Mutations in an antibody Fv modelled against the protease Prp

The starting design was an antibody Fv, with a heavy chain (HC) and a light chain (LC), set against the ribosomal processing cysteine protease Prp from a Clostridiales bacterium. All structures and binding outcomes were computed, not measured.

Target sequence: MVKVIIFTNRGILRGFSISGHAGSAAAGKDIVCAAVSSAAYLVANTITDVIGIKAQPKVDEATMCLKLTKEKSIKAQVILKGFALHIKELEKAHPKNIKVIYGGVKNA

Starting design: VH: QVQLQESGPGLVKPSETLSVTCTVSGGSISSSGAVWGWIRQPPGKGLEWIGSISINGFANYNPSLKSRVTISVDTSKNQFSLKLSSVTAADTAVYYCARTRFSASAALFPFAPSGFVHWGQGTLVTVSS VL: DIQMTQSPSTLSASVGDSVTITCRASQSIDDFLAWYQQKPGKAPKLLIYKASKLESGVPSRFSGSGSGTEFTLTISSLQPDDFATYYCQQHSWKTYTFGQGTKLEIK

Predicted starting complex, target first:
């Protein structure tokens, strides 16, 4: 199960948190994990290196977390909305493997 | 055992290109979840990360060196290389190659950096006329 | 970019002492921090990763703590083999930044 939390505050998307299984059999062949992780890297790289927002995505083997300040998130709404749409469609296609949750980010 | 060994020119003239190669043995440079890095240390000074590369082709460079640095991989020789252009005396250093801790094969994010655990012994490159 | 500042630059201590070395990040790096030991003429050796996780084969007298911007390496009951230079290094996103080093000398 891959859990995706999309951070939102008053309709503004502020980032995401992704966590999932590691060490499961056939995980290297898991098309769902590959699809989610590829989308996450696309969004994080676009924010930091294409838009040029100073941000520090936090990545370990099982998680990726990106939180933006309110001011920075305004500049990233298009890519974040695209991510939210994409992950929701992946959830529809793989409801047993992906869970998408909208959650509030604490004051940052 | 994974083992890394640097080989370099020893001496490079100012304005030329410094080139160092890391040969990997006891493991494949194509290993999933590995990040391969170059770190240097001027004599008597601290460590400076130069850059790194994953086998999937993403190179990242120290911003202070980015305009002069290229890192490349030769999978057929099990090697990765550093080129640093337009060198000056300030580029005199011991050059180390290194590899990060190995990521689990089932990792959701297999290229997550975690620290350099395998290091070569280093090779001194002197920039002098 | 993220700057890493170590303190002190040099630390004198005796065998049997406990010492603490501090590393500060210019912005939050959560727990994505490593500690290295380096002896003269040798490559650095990874001691700790993810701020507090001990690398295999490293003696338990080494410990790390901290998150966010403040981190410490503690060496309890110093042994003669522990006199070396220590580096912190952030590894949070795409880049690796070393601190300037702390030389631990025998008193």
């Amino acid at each position: 199960m891959v859990k995706v939390i999309i951070f939102t505050n008053r309709g503004i998307l502020r980032g995401f948190s992704i966590s999932g299984h590691a060490g499961s059999a056939a995980a290297g062949k898991d098309i769902v994990c590959a699809a989610v992780s590829s989308a996450a890297y696309l969004v994080a790289n676009t924010i930091t290196d294409v838009i040029g927002i100073k941000a520090q995505p936090k990545v370990d083997e099982a998680t990726m977390c990106l939180k933006l300040t309110k001011e920075k998130s305004i500049k990233a709404q298009v890519i974040l909305k695209g991510f939210a749409l994409h992950i929701k469609e992946l959830e529809k296609a793989h409801p047993k493997n992906i869970k998408v949750i909208y959650g509030g980010v604490k004051n940052a | 055992q994974v083992q890394l060994q640097e080989s370099g020119p020893g001496l490079v003239k100012p304005s030329e290109t410094l080139s160092v190669t890391c040969t990997v043995s006891g493991g494949s440079i194509s290993s999933s979840g590995a990040v391969w890095g170059w770190i240097r240390q001027p004599p008597g000074k601290g460590l400076e990360w130069i850059g790194s590369i994953s086998i999937n082709g993403f190179a990242n460079y120290n911003p202070s060196l980015k305009s002069r640095v290229t890192i490349s991989v030769d999978t057929s020789k099990n090697q990765f290389s550093l080129k640093l252009s337009s060198v000056t005396a300030a580029d005199t250093a011991v050059y180390y190659c290194a590899r990060t801790r190995f990521s689990a094969s089932a990792a959701l994010f297999p290229f997550a950096p975690s620290g350099f655990v395998h290091w070569g012994q280093g090779t001194l490159v002197t920039v002098s006329s | 970019d993220i700057q890493m500042t170590q303190s002190p630059s040099t630390l004198s201590a005796s065998v049997g002492d406990s010492v603490t070395i501090t590393c500060r990040a210019s912005q939050s790096i959560d727990d994505f921090l490593a500690w290295y030991q380096q002896k003269p003429g040798k490559a650095p050796k990874l001691l700790i990763y993810k701020a507090s996780k001990l690398e295999s084969g490293v003696p338990s007298r080494f410990s790390g703590s901290g998150s966010g911007t403040e981190f410490t390496l503690t060496i309890s009951s110093l042994q003669p083999d522990d006199f070396a230079t220590y580096y912190c290094q952030q590894h949070s996103w795409k880049t690796y930044t070393f601190g300037q080093g702390t030389k631990l000398e025998i008193k």

Numbering runs sequentially along each chain, and residues without an HC or LC label belong to the target. CDR-H3 lay against the E61–A62 loop, with HC F109 between a helix (S37, Y41) and strand residues (I18, V59, M64). The light-chain loops met Q56–D60 and the helix from Y41 to D49. This design was the first lead.

The first variant was HC F109H/A112F with LC K50Y. HC F109 had packed between helix and strands, HC A112 had touched V59 and D60, and LC K50 had formed a salt bridge with D60. The variant came out far behind in the prediction, with no reliable binding mode. A more polar ring in a largely hydrophobic site, crowding at HC 112 or the removed charge could each have contributed.

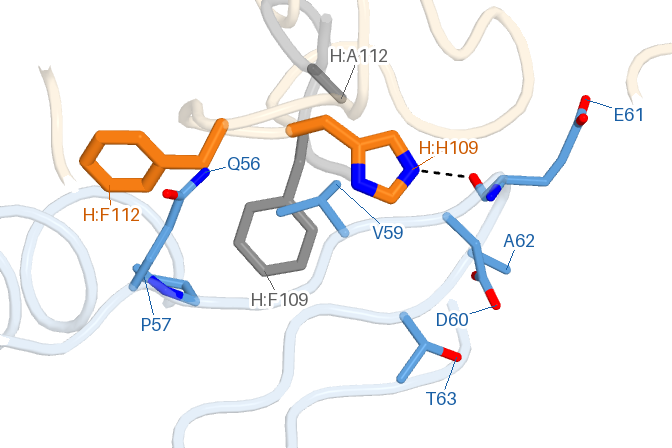
HC F109H/A112F near target V59–T63, with old side chains gray, new ones orange and target residues blue. Only one of the repeated predictions is pictured each time, with dashes for its possible hydrogen bonds; the discussion ignores those that don't recur across predictions.

HC A104R/L108F/F109K again replaced HC F109, along with an alanine that grazed E61 and a leucine that packed on C33 and A62. The predicted effect was strongly negative, and the complex was uncertain. Burying a charged lysine beside I18 and M64 would probably be costly.

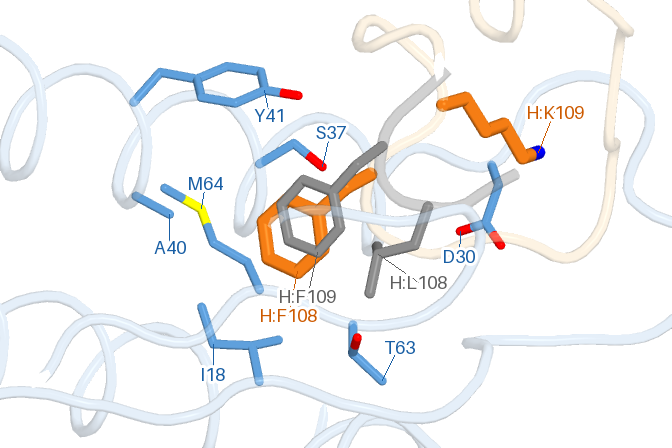
HC L108F/F109K with target I18, S37, Y41 and M64.

In HC S103P/F109R/F111L, the mutations flanking HC F109 replaced a serine resting on E61 and a phenylalanine brushing Y41. This variant fell far behind the current lead in the prediction and could not be placed reliably. Arginine likely suited the hydrophobic site poorly, and proline may have distorted the loop.

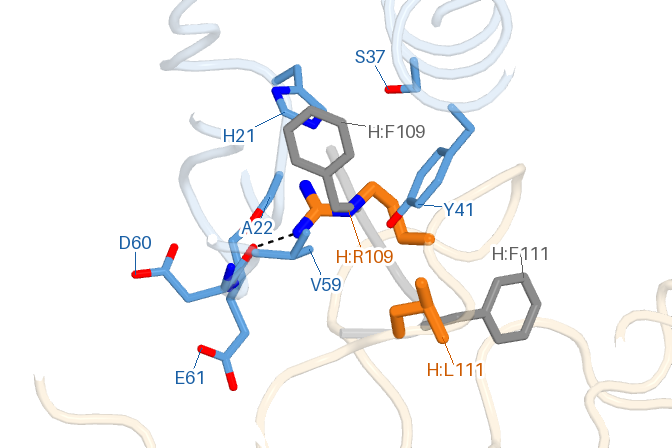
HC F109R/F111L with target S37, Y41 and V59–E61.

HC L108Q with LC D30E/S92Q altered the leucine on C33 and A62, an aspartate paired with K58, and a serine hydrogen-bonded to Q56. The predicted effect was large and negative. Yet HC Q108 kept its packing and gained hydrogen bonds to C33 and S37, while LC E30 retained the salt bridge. LC Q92 lost the bond to Q56 and HC A106 left A22, but the contacts did not explain so large a drop.

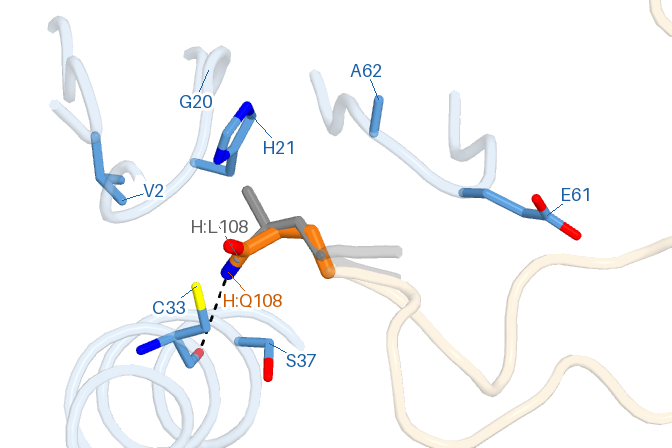
HC L108Q with target C33, S37, E61 and A62.

LC S28D/S92R/W93R changed a serine at the edge of K58, the serine bonded to Q56, and a tryptophan lying across Y41, A44, T48, P57 and V59. It came out far behind, with no dependable predicted complex. Arginine probably could not replace the broad nonpolar face of the indole.

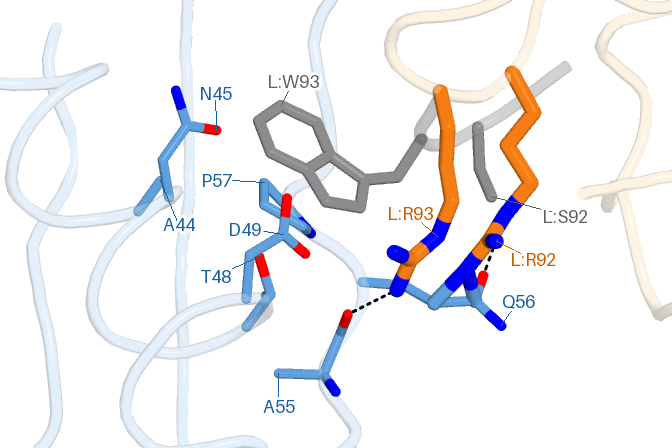
LC S92R/W93R with target A44, T48, D49, Q56 and P57.

HC L108Y was combined with LC Q27Y/K94G. Besides the leucine on C33, this replaced a glutamine skimming Q56 and a lysine that bonded to N45 and paired with D49. The predicted effect was again strongly negative, and the placement was unresolved. Glycine could supply neither lysine interaction, and tyrosine may have been too large beside C33.

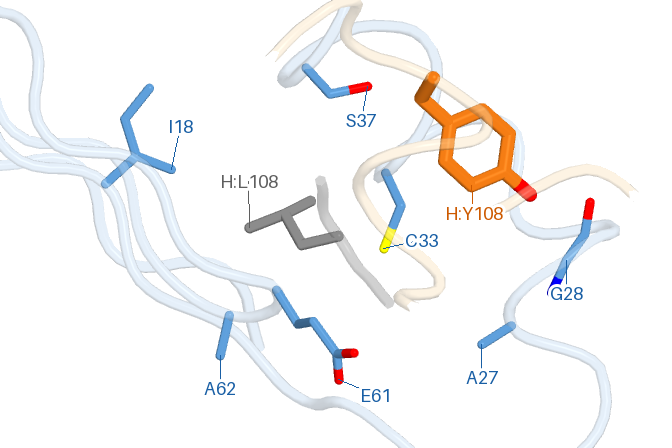
HC L108Y, superposed on the lead's pose, with target C33, S37, E61 and A62.

HC A106T with LC D30Q/S92A changed the residues touching A22 and G23, K58, and Q56, respectively. The variant came out behind in the prediction. HC T106 packed only on G23, LC Q30 met K58 without a salt bridge, and LC A92 lacked the bond to Q56. These losses may have added up.

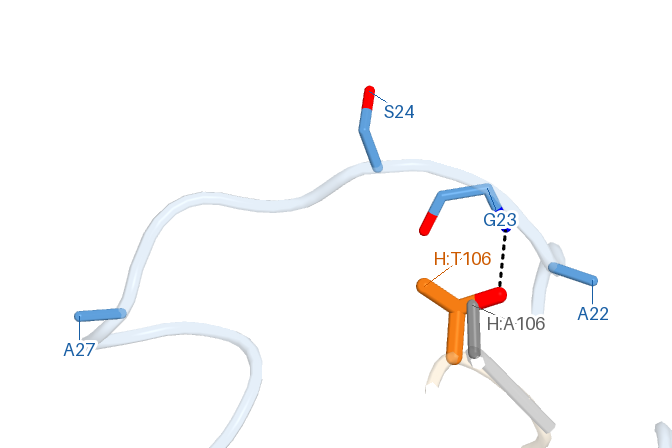
HC A106T with target A22, G23 and S24.

HC A106F/L108N/A112V enlarged the alanines on A22–G23 and V59–D60 and made the residue against C33 polar. The prediction put it far behind, without a trustworthy binding mode. Crowding and weaker hydrophobic packing were both plausible causes.

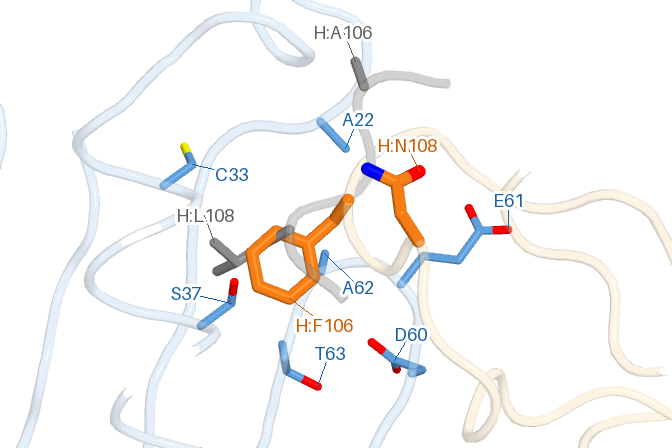
HC A106F/L108N, superposed on the lead's pose, with target A22, C33 and A62.

HC A104N/F109D with LC D30Q replaced the alanine near E61, the central phenylalanine and the partner of K58. The predicted effect was strongly negative, and no pose was convincing. Aspartate would bring a charge into a largely nonpolar site, close to the similarly charged E61.

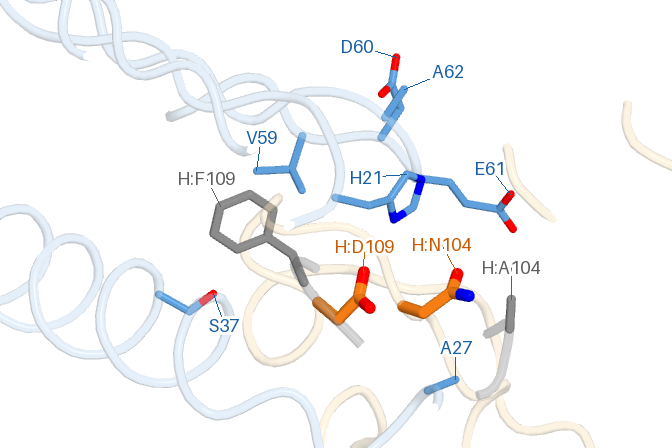
HC A104N/F109D with target S37, V59, D60 and E61.

HC L108R/F109Y with LC D30T changed both hydrophobic residues bonded to the E61 backbone, plus the aspartate at K58. This variant also landed far behind, its predicted placement uncertain. Tyrosine preserved the ring, but its hydroxyl could not be blamed separately from the added arginine or the removed aspartate.

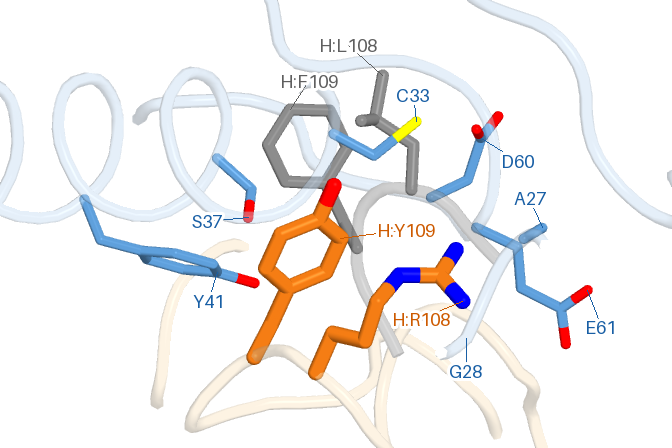
HC L108R/F109Y, superposed on the lead's pose, with target C33, S37, Y41 and E61.

HC F111N with LC F32K/S92T replaced a ring brushing Y41, a ring packed on K58 and V59, and the serine at Q56. The variant came out ahead in the prediction and became the current lead. LC T92 packed on K58 and made a backbone hydrogen bond with V59, while LC K32 paired with D60. LC K50 also reached E61 and LC W93 reached M64, though LC D31 approached the like-charged D60. HC N111 made no steady contact. A closer fit of the light chain along the strand may have produced the gain.

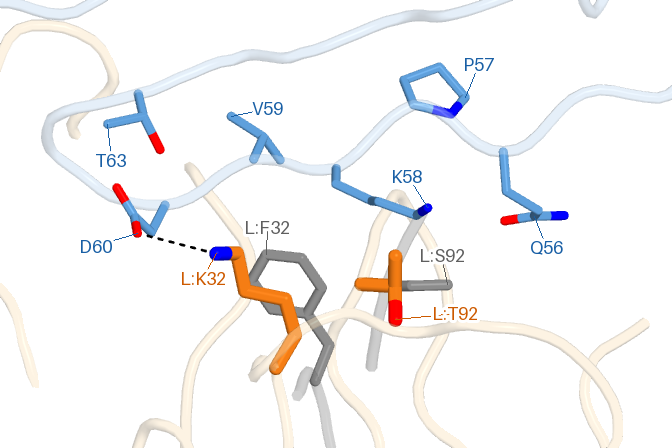
LC F32K/S92T with target Q56–D60.

On this background, HC I29V/A106G with LC K32F changed a noncontacting isoleucine and an alanine now only grazing H21–G23, and reverted the lysine paired with D60. The predicted effect was positive, and these mutations were carried forward. LC F32 packed across K58–D60, and the HC A104 backbone bonded to E61. LC D31 no longer crowded D60, and LC K50 released E61. HC V29 stayed out of contact and HC G106 remained marginal. The salt bridge at LC 32 thus appeared dispensable.

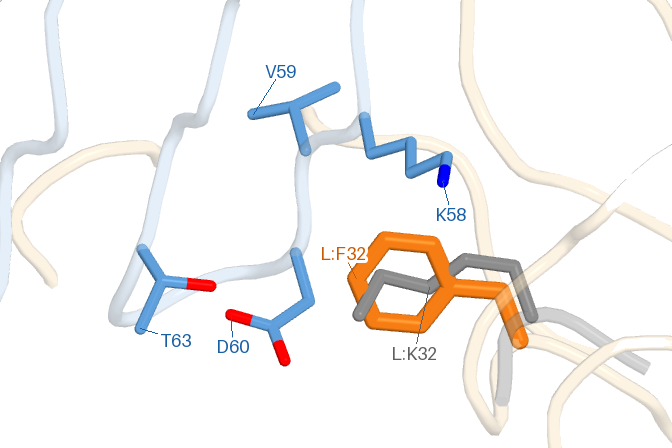
LC K32F with target K58, V59 and D60.

LC D30E/F32Y/K50Y altered the salt bridges to K58 and D60 and the ring lying on that strand. The variant came out level in the prediction, so the current lead stayed. Both bridges disappeared, but LC E30 still packed on K58, LC Y50 packed on D60, and LC Y32 hydrogen-bonded to D60. The new contacts may have offset the lost ones.

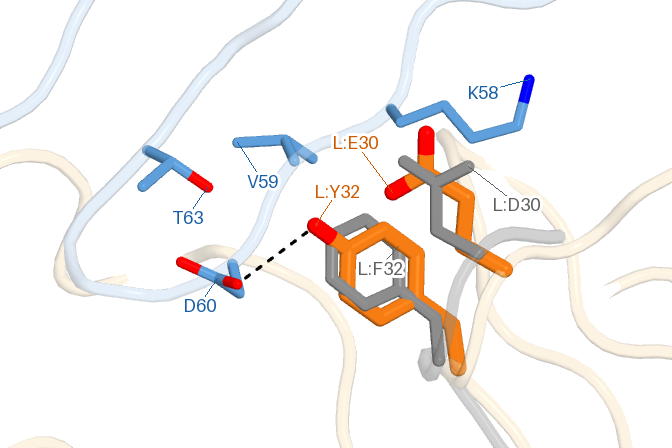
LC D30E/F32Y with target K58, V59 and D60.

HC I55S/A104S/G115P changed two residues without steady target contact and the alanine whose backbone bonded to E61. It came out ahead in the prediction and became the current lead. HC S104 kept that bond and added another through its hydroxyl, a good partner for glutamate. HC S55 and P115 remained out of contact, although proline may have stiffened CDR-H3, so the gain could not be assigned to one mutation.

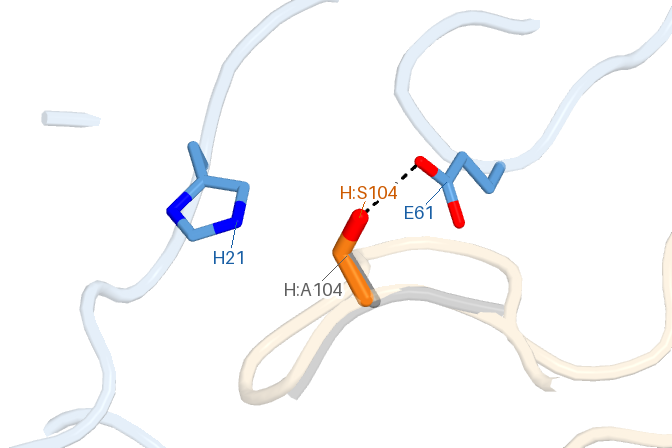
HC A104S with target H21 and E61.

That variant was the best overall, far ahead of the start in the prediction and with a confidently modelled interface. It carried HC I29V/I55S/A104S/A106G/F111N/G115P and LC S92T.

Final design: VH: QVQLQESGPGLVKPSETLSVTCTVSGGSVSSSGAVWGWIRQPPGKGLEWIGSISSNGFANYNPSLKSRVTISVDTSKNQFSLKLSSVTAADTAVYYCARTRFSSSGALFPNAPSPFVHWGQGTLVTVSS VL: DIQMTQSPSTLSASVGDSVTITCRASQSIDDFLAWYQQKPGKAPKLLIYKASKLESGVPSRFSGSGSGTEFTLTISSLQPDDFATYYCQQHTWKTYTFGQGTKLEIK

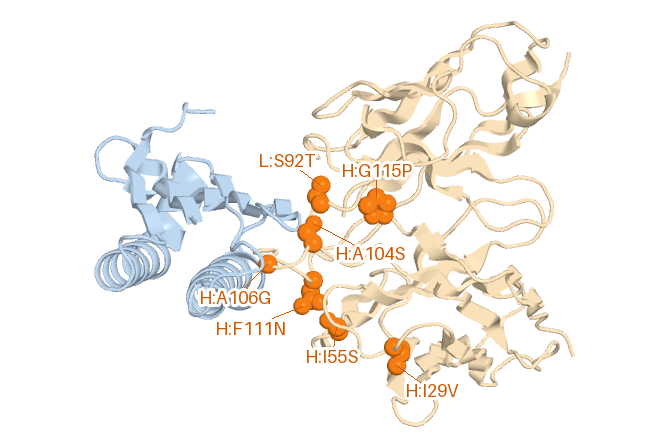
The final complex, with the target pale blue, the binder pale orange and side chains differing from the start as orange spheres.

Although no mutation was tested alone, the predictions favored a conserved hydrophobic core: phenylalanine at HC 109 between helix and strands, leucine at HC 108 against C33, and tryptophan at LC 93 across Y41, A44 and V59. Around it, they favored serine at HC 104 for E61, glycine at HC 106 for the A22 backbone, alanine at HC 112, threonine at LC 92 along Q56–V59, an aromatic ring at LC 32 and lysine at LC 94 for N45 and D49. The salt bridges from LC 30 and LC 50 appeared replaceable when other contacts compensated. The changes to avoid were polar, charged or bulkier substitutions in the core, since every variant carrying one fell far behind in the prediction.